Client: The target is the bacterial protein ElaA: MQWQSRRFSELSASTLYQLLRLRVDVFVVEQQCAYPELDGKDCHPDARHLLAYNDAGDLLAYARLLPPGLSYAEPSIGRVLVNPAFRQHGTGKALMKQAISLCQQYWPHQAIKIGAQEYLSSFYHALGFVAVSDMYLEDDIPHVDMLLSQQ

My starting design is a 77-residue minibinder: QSKREREIFKQYREQMKEAEKEIAELKKIASGLSLEEQDREIDKIADKLHKKYPLLSKAFIKNIGHFLLDGYIRNPF

Co-folded model of the target and the binder:
């Protein structure tokens, strides 16, 4: 698995189109959830686009890493997805471990926040995240905010 | 959160827990299935479980099924 972490300005037009198409296909089309998936945060100079590739150059997984103050007071990991064409156990865990490591590198001494879909709360808890809100609905899907404490 | 909201979320959690148990039984046969066959089994159980647990949408049940059966993660926030 080959990792790239890119600022918006470091993405080629075709790589940017590829990752945004994947996000829209998964979060809007597959989940049947109409919302502004391109939310204006992708182009922030401190945002990072974390990409996982196989040896053949296929995009396996993606996450967006946002700086403190953009979505939350804390740095955040969002747009977490495994490419449905390359579904495999363990890819999501590897992606989150890399995302956490990079957030700690880019924004040291800070917690990391996610808006977790409730069905993934045990998955994130196994990575050290703990719930910090009550359950709530976002687009009729149960969510809980979770926090990974600073070191 | 209002008293009504807390009761609705309690029902959501109860229905999610029961749906996860029923989907987890599919894991016993899922290792012998292709991704396309798993998708069909997930569609079938989503229709069944939505009728049984009406607070859970078919789309939400499919999310649980894909995560449990093939490790498919999709978390927008």
């Amino acid at each position: 698995m080959q990792w790239q972490s890119r600022r918006f300005s470091e993405l080629s037009a075709s790589t940017l189109y590829q990752l945004l198409r994947l996000r829209v296909d998964v979060f809007v089309v597959e989940q049947q959830c109409a919302y502004p998936e391109l939310d204006g945060k992708d182009c922030h100079p401190d945002a990072r686009h974390l990409l996982a590739y196989n040896d053949a150059g296929d995009l396996l997984a993606y996450a967006r890493l946002l700086p403190p103050g953009l979505s939350y007071a804390e740095p955040s990991i969002g747009r977490v997805l495994v490419n449905p064409a390359f579904r495999q156990h363990g890819t999501g865990k590897a992606l989150m471990k890399q995302a956490i490591s990079l957030c700690q590198q880019y924004w040291p001494h800070q917690a990391i926040k996610i808006g977790a879909q409730e069905y993934l709360s045990s998955f994130y808890h196994a990575l050290g995240f703990v719930a910090v809100s009550d359950m709530y609905l976002e687009d009729d899907i149960p969510h809980v905010d979770m926090l990974l404490s600073q070191q | 959160q209002s008293k009504r909201e807390r009761e609705i979320f309690k029902q959501y959690r109860e229905q999610m827990k029961e749906a996860e148990k029923e989907i987890a039984e599919l894991k016993k046969i899922a290792s012998g299935l292709s991704l396309e066959e798993q998708d069909r089994e997930i569609d079938k159980i989503a229709d069944k479980l939505h009728k049984k647990y009406p607070l859970l949408s078919k789309a939400f049940i499919k999310n649980i099924g894909h995560f449990l059966l093939d490790g498919y993660i999709r978390n927008p926030f």

How does it sit?

Consultant: All the structures and binding outcomes here are computed, not measured. The binder's tail, residues 72 to 77, lies along a target strand, forming backbone hydrogen bonds with R79, V80 and V82. The binder's third helix covers target Y119, L120 and F123, while its first helix rests against target M135 to L137.

Client: Take M16→G, L35→K, D70→Y and F77→L. On the target, M16 touches E118, L35 touches R87, D70 pairs with R87's charge, and F77 meets G115 and E138. Do these mutations cost us any binding?

Consultant: Yes, predicted binding drops, so the start remains the baseline. G16 has no stable contact, Y70 loses the salt bridge, K35 brings positive charge near target R87, and L77 loses a backbone hydrogen bond to target G115. Any of these could contribute.

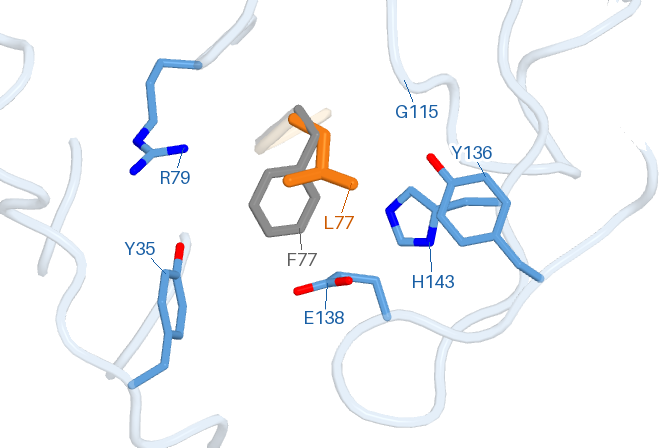
F77→L near target G115, E138 and H143, with the old side chain gray, the new one orange and target residues blue. Only one of the repeated predictions is pictured each time, with dashes for its possible hydrogen bonds; the description keeps to bonds found in a majority of the models.

Client: Explain what Q1→M, D70→I, R74→K and N75→D do. Q1 touches target D134 and M135, D70 and R74 pair with target R87 and E30 respectively, and N75 hydrogen-bonds to the target backbone at G115 and Q117.

Consultant: They impair predicted binding, and the baseline stays. K74 keeps its salt bridge, but I70 cannot form one, and D75 loses the bond to target G115. Aspartate lacks asparagine's hydrogen-donating amide, which may be part of the cost.

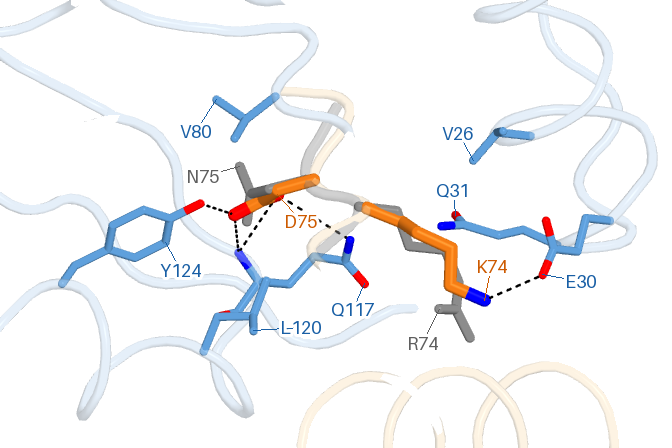
N75→D and R74→K with target E30, Q117 and Y124.

Client: Besides making those bonds, N75 nestles against target A116, L120 and Y124. Would N75→W be preferred over the baseline?

Consultant: Yes, it is predicted to bind far better and becomes the baseline. W75 gives up those contacts for target Q31, and the binder shifts: R4 pairs with target D140, while E5 and I8 reach target L137. The gain may come from this repositioning, since the tryptophan's own contact hardly explains it.

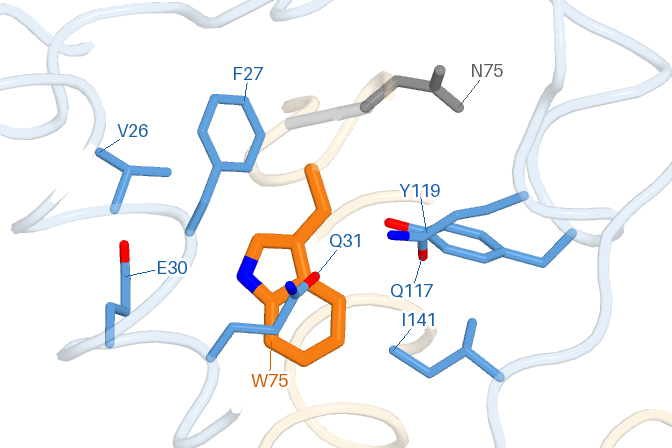
N75→W with target F27, Q31 and Q117.

Client: Quick check on N63→P, R74→M, W75→N and F77→K: gain, loss or wash? In this pose N63 grazes target Y119, R74 pairs with target E30 but sits near R87's like charge, W75 touches target Q31, and F77 touches target F27.

Consultant: A predicted gain, and this design becomes the baseline. The binder shifts again, and N75 recovers its bonds to target G115 and Q117. M74 lies against hydrophobic target V26 and F27, while K77 forms a salt bridge with target E138 and a hydrogen bond with Y136. Both look well matched, though no mutation can take the credit alone.

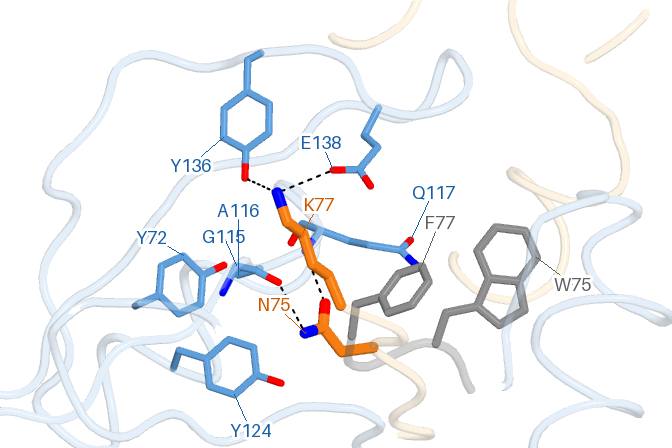
W75→N and F77→K with target G115, Q117, Y136 and E138.

Client: Y12 hydrogen-bonds to target E118 and Y119 and touches M135 and P142. Is Y12→L an upgrade or a downgrade?

Consultant: A large predicted downgrade, so Y12 stays. Leucine still touches target E118 and P142 but makes neither hydrogen bond. The site probably needs tyrosine's reach and hydroxyl.

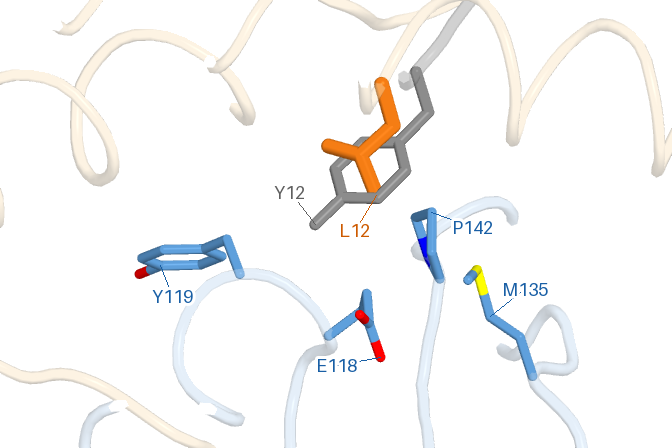
Y12→L with target E118, Y119, M135 and P142.

Client: P76 rests against target F27 and Q117, and its backbone bonds to target R79. Does P76→T improve recognition?

Consultant: No, modelled recognition worsens greatly, so P76 stays. Threonine keeps only the contact with target F27. Proline's ring likely holds the backbone in a shape that suits target R79.

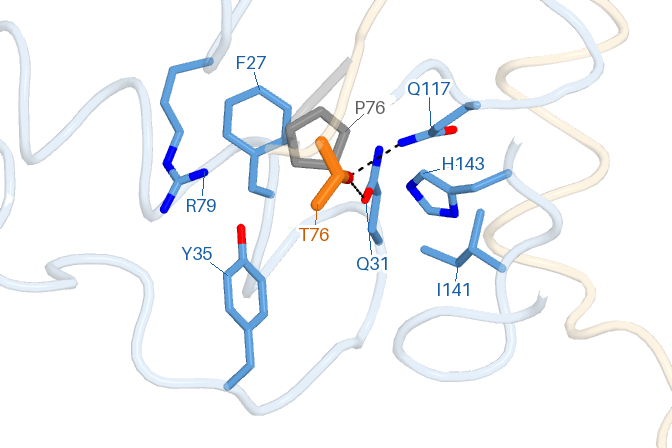
P76→T with target F27, R79 and Q117.

Client: Do I8→K, Y53→F, M74→R and K77→F cost us anything? I8 touches target L137, Y53 has no stable contact, M74 covers target V26 and F27, and K77 bonds to target Y136 and E138.

Consultant: Yes, much predicted binding is lost, and the baseline holds. K8 only grazes target L137, and F53 remains uninvolved. R74 pairs with target E30 but leaves F27, while F77 trades lysine's polar bonds for a backbone bond to target G115. These exchanges appear unfavorable together.

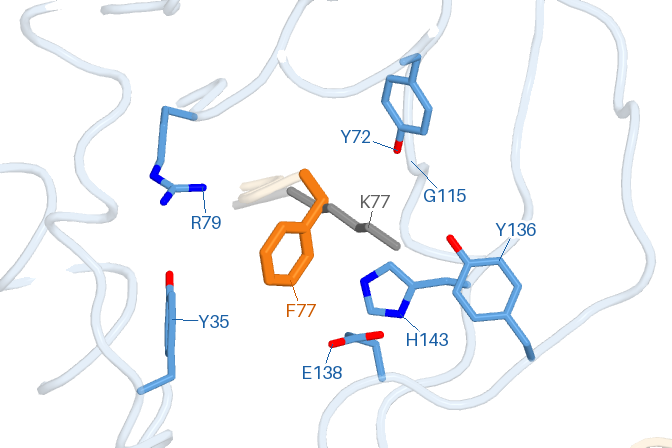
K77→F with target G115, Y136 and E138.

Client: Explain the effect of F9→L, F60→L, M74→G and N75→D. F9 spans target M135 to L137 and P142, and F60 meets target Y119, I141 and P142. M74 covers target V26 and F27, and N75 bonds to target G115 and Q117.

Consultant: They severely impair predicted binding, so none is kept. L9 retains its partners, but L60 only brushes target I141 and P142, G74 has no side chain to bury, and D75 loses target G115. Thinner hydrophobic contact is a plausible cause.

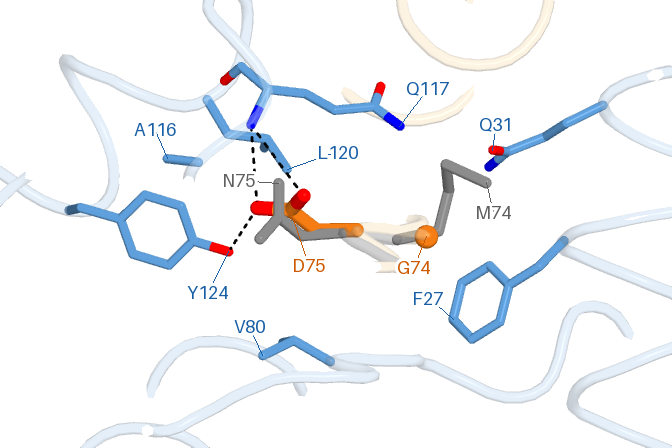
N75→D and M74→G with target F27, Q31, Q117 and Y124.

Client: Would a design with Q1→M, F9→M, M74→R and N75→D be preferred? Q1 only skims target M135, while F9, M74 and N75 have the contacts just described.

Consultant: No, the baseline is predicted to bind far better. M1 stays peripheral, M9 loses target Y136 and P142, R74 trades target F27 for E30, and D75 again loses target G115. The harm may be spread over several positions.

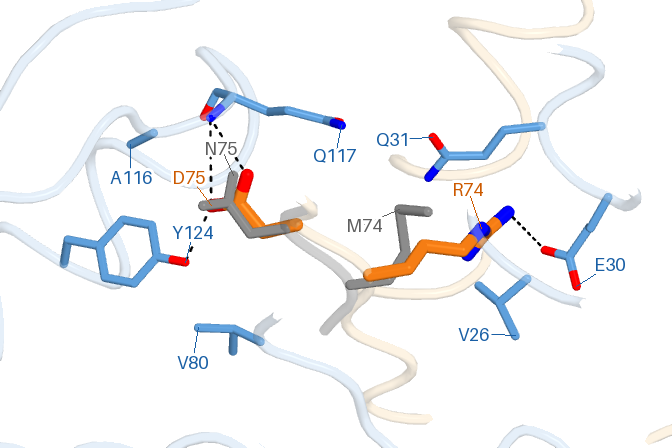
N75→D and M74→R with target V26, E30, Q117 and Y124.

Client: P63 and H66 lightly touch target Y119 and R87 respectively, M74 covers target V26 and F27, and K77 pairs with target E138. P63→N, H66→Q, M74→R and K77→F: gain, loss or wash?

Consultant: A large predicted loss, so the baseline stands. N63 adds a hydrogen bond to target Q31, and Q66 remains marginal. R74 again leaves target F27, and F77 cannot form the salt bridge. That supports a role for M74 and K77 without separating them.

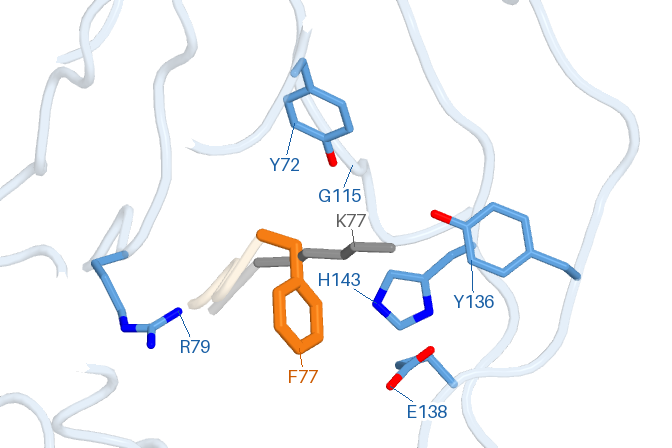
K77→F with target G115, E138 and H143.

Client: Are F9→A, F60→A, I64→R and I73→M an upgrade or a downgrade? Both phenylalanines cover the area around target P142, I64 touches target Y119, and I73 meets target V82, G92 and F123.

Consultant: A steep predicted downgrade, and none carries forward. R64 gains a salt bridge with target E118 and M73 reaches target L120, but both alanines scarcely reach the surface. Losing the aromatic rings probably outweighs the additions.

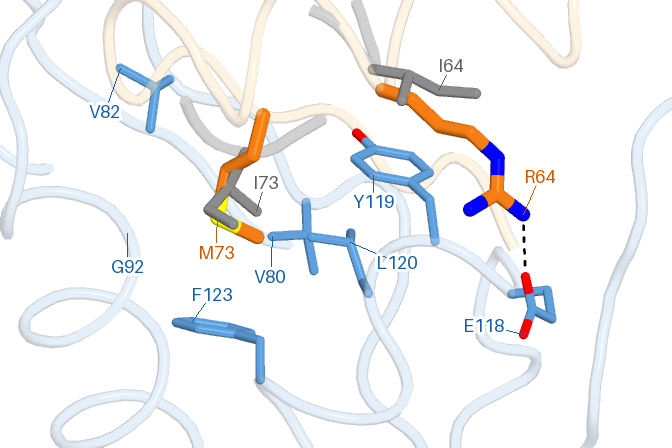
I73→M and I64→R with target V82, E118, L120 and F123.

Client: E5 leans on target L137. Does E5→R improve recognition?

Consultant: No, predicted recognition is about the same, so E5 stays. Arginine touches the same leucine, suggesting that charge matters little here.

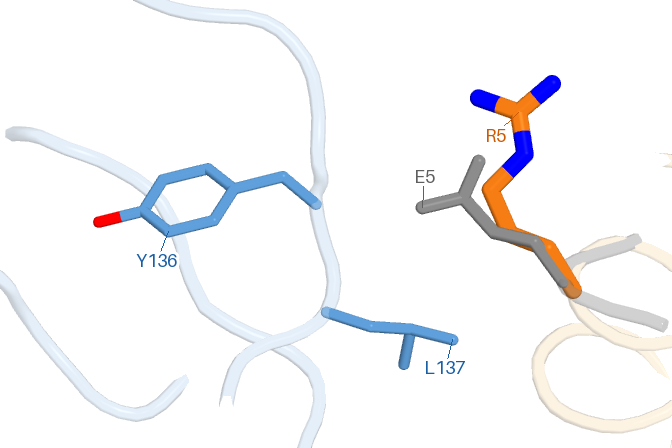
E5→R with target Y136 and L137.

Client: A59 sits against target Q31 and Q32. Does A59→Y cost us anything?

Consultant: Yes, a great deal of predicted binding, so A59 stays. Tyrosine touches the same glutamines, but R4 loses target D140, E5 loses target L137, and Y12 loses its bond to target Y119. The bulkier ring may nudge the binder out of position.

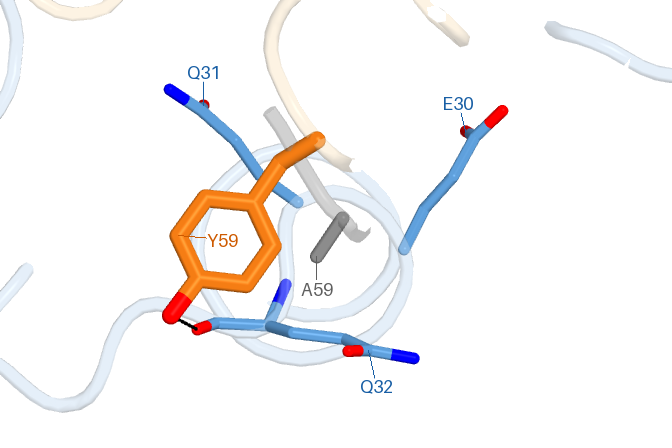
A59→Y with target E30, Q31 and Q32.

Client: Explain what D70→G, M74→A, N75→Q and P76→R do. D70 pairs with target R87, M74 covers target V26 and F27, N75 bonds to target G115 and Q117, and P76 meets target F27, R79 and Q117.

Consultant: They sharply impair computed binding, leaving the baseline in place. G70 loses the salt bridge, A74 the hydrophobic contacts, and Q75 the hydrogen bond to target Q117. R76 keeps the backbone bonds to target R79 and pairs with target D139, apparently too little to compensate.

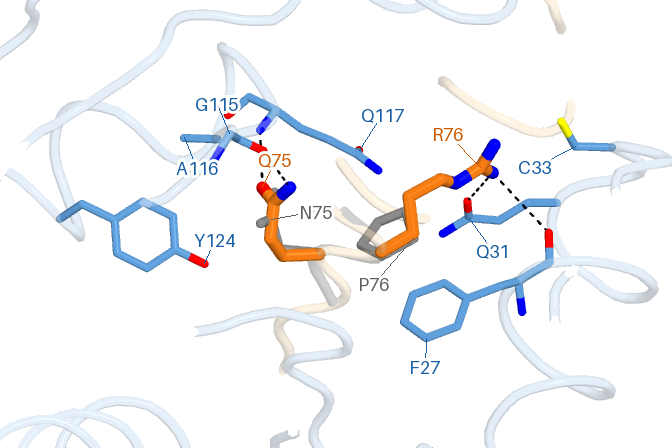
N75→Q and P76→R with target F27, Q31, G115 and Q117.

Client: F67 lies over target Y119, L120 and F123. Would F67→Y be preferred?

Consultant: No, neither is predicted to bind better, so F67 stays. Tyrosine covers the same residues, suggesting that the ring does the work and the hydroxyl is tolerated.

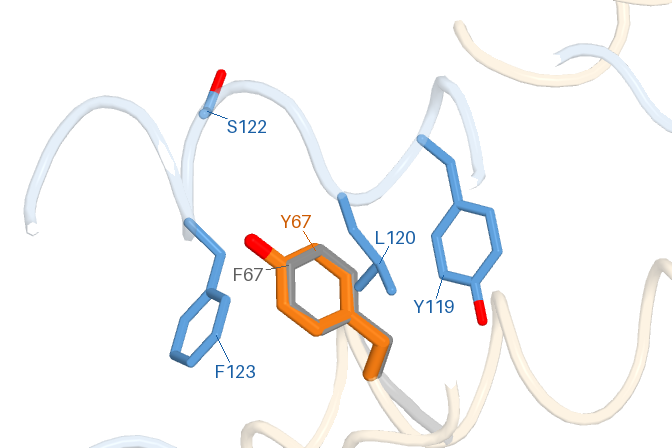
F67→Y with target Y119, L120 and F123.

Client: F60 contacts target Y119, I141 and P142. F60→L on its own: gain, loss or wash?

Consultant: A large predicted loss, so F60 stays. Leucine merely grazes target I141, and the first helix loses its contacts through R4, E5 and I8. The larger ring seems to seat this side of the binder.

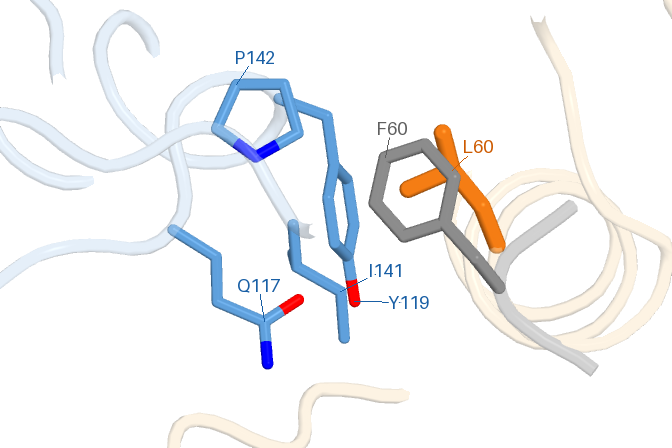
F60→L with target Y119, I141 and P142.

Client: Are R13→H, F60→Y, I64→M and I73→F an upgrade or a downgrade? R13 skims target M135, F60 and I64 share target Y119, and I73 touches target G92 and F123 while its backbone bonds to target V82.

Consultant: A large predicted downgrade, and the baseline holds. H13, Y60 and M64 keep similar contacts. F73 adds target V80 and L120 but loses the backbone bond, and some first-helix contacts slip. Crowding is possible, though the contacts don't single out a cause.

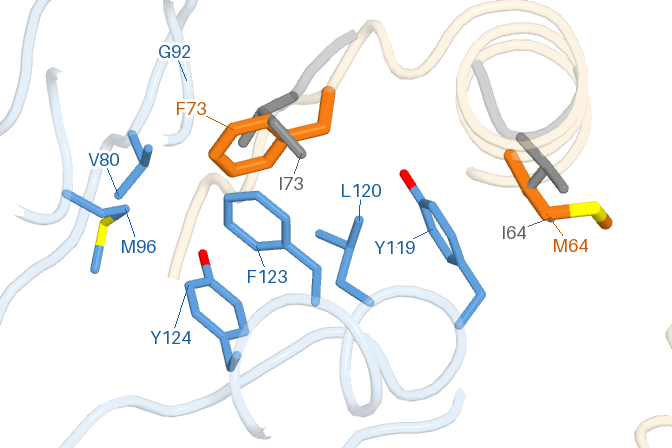
I73→F and I64→M with target V80, Y119, L120 and F123.

Client: D70 forms a salt bridge with target R87. Does D70→N improve recognition?

Consultant: No, predicted recognition worsens, so D70 stays. Asparagine loses the bridge and only brushes target H89. Since the side chains are similar in size, the missing charge is the likely reason.

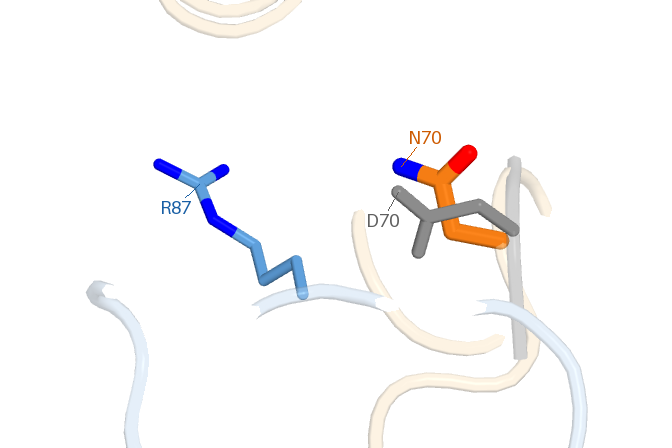
D70→N with target R87.

Client: Which design comes out best overall?

Consultant: The one that differs from the start by N63→P, R74→M and F77→K, with position 75 back to asparagine. It is predicted to bind far better than the start, with a confidently modelled interface: QSKREREIFKQYREQMKEAEKEIAELKKIASGLSLEEQDREIDKIADKLHKKYPLLSKAFIKPIGHFLLDGYIMNPK

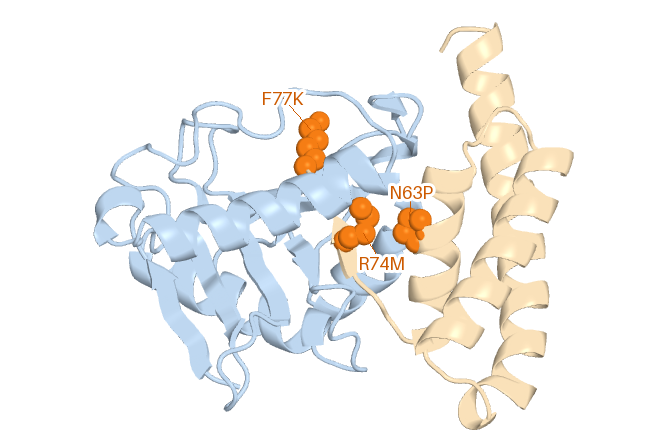
The whole final complex, with the target pale blue, the binder pale orange and side chains that differ from the start as orange spheres.

Client: So what does this target want from a binder?

Consultant: The predictions favor a tail whose backbone pairs with target R79, V80 and V82, with proline at binder position 76. They also favor hydrophobic M74 against target V26 and F27, and positive K77 beside target E138, although that evidence comes from combined mutations. N75's amide suits this pose, while tryptophan there does well in a shifted one.

On the binder's helices, single mutations support tyrosine at 12 for target E118 and Y119, phenylalanine at 60 for target Y119, I141 and P142, a small residue at 59, and a negative charge at 70 for target R87. Position 67 accepts phenylalanine or tyrosine, and position 5 glutamate or arginine.

The predictions disfavor shrinking Y12 or F60, putting a bulky ring at 59, replacing P76 with threonine, or neutralizing D70. Designs with aspartate at 75 also fare worse, though always alongside other mutations.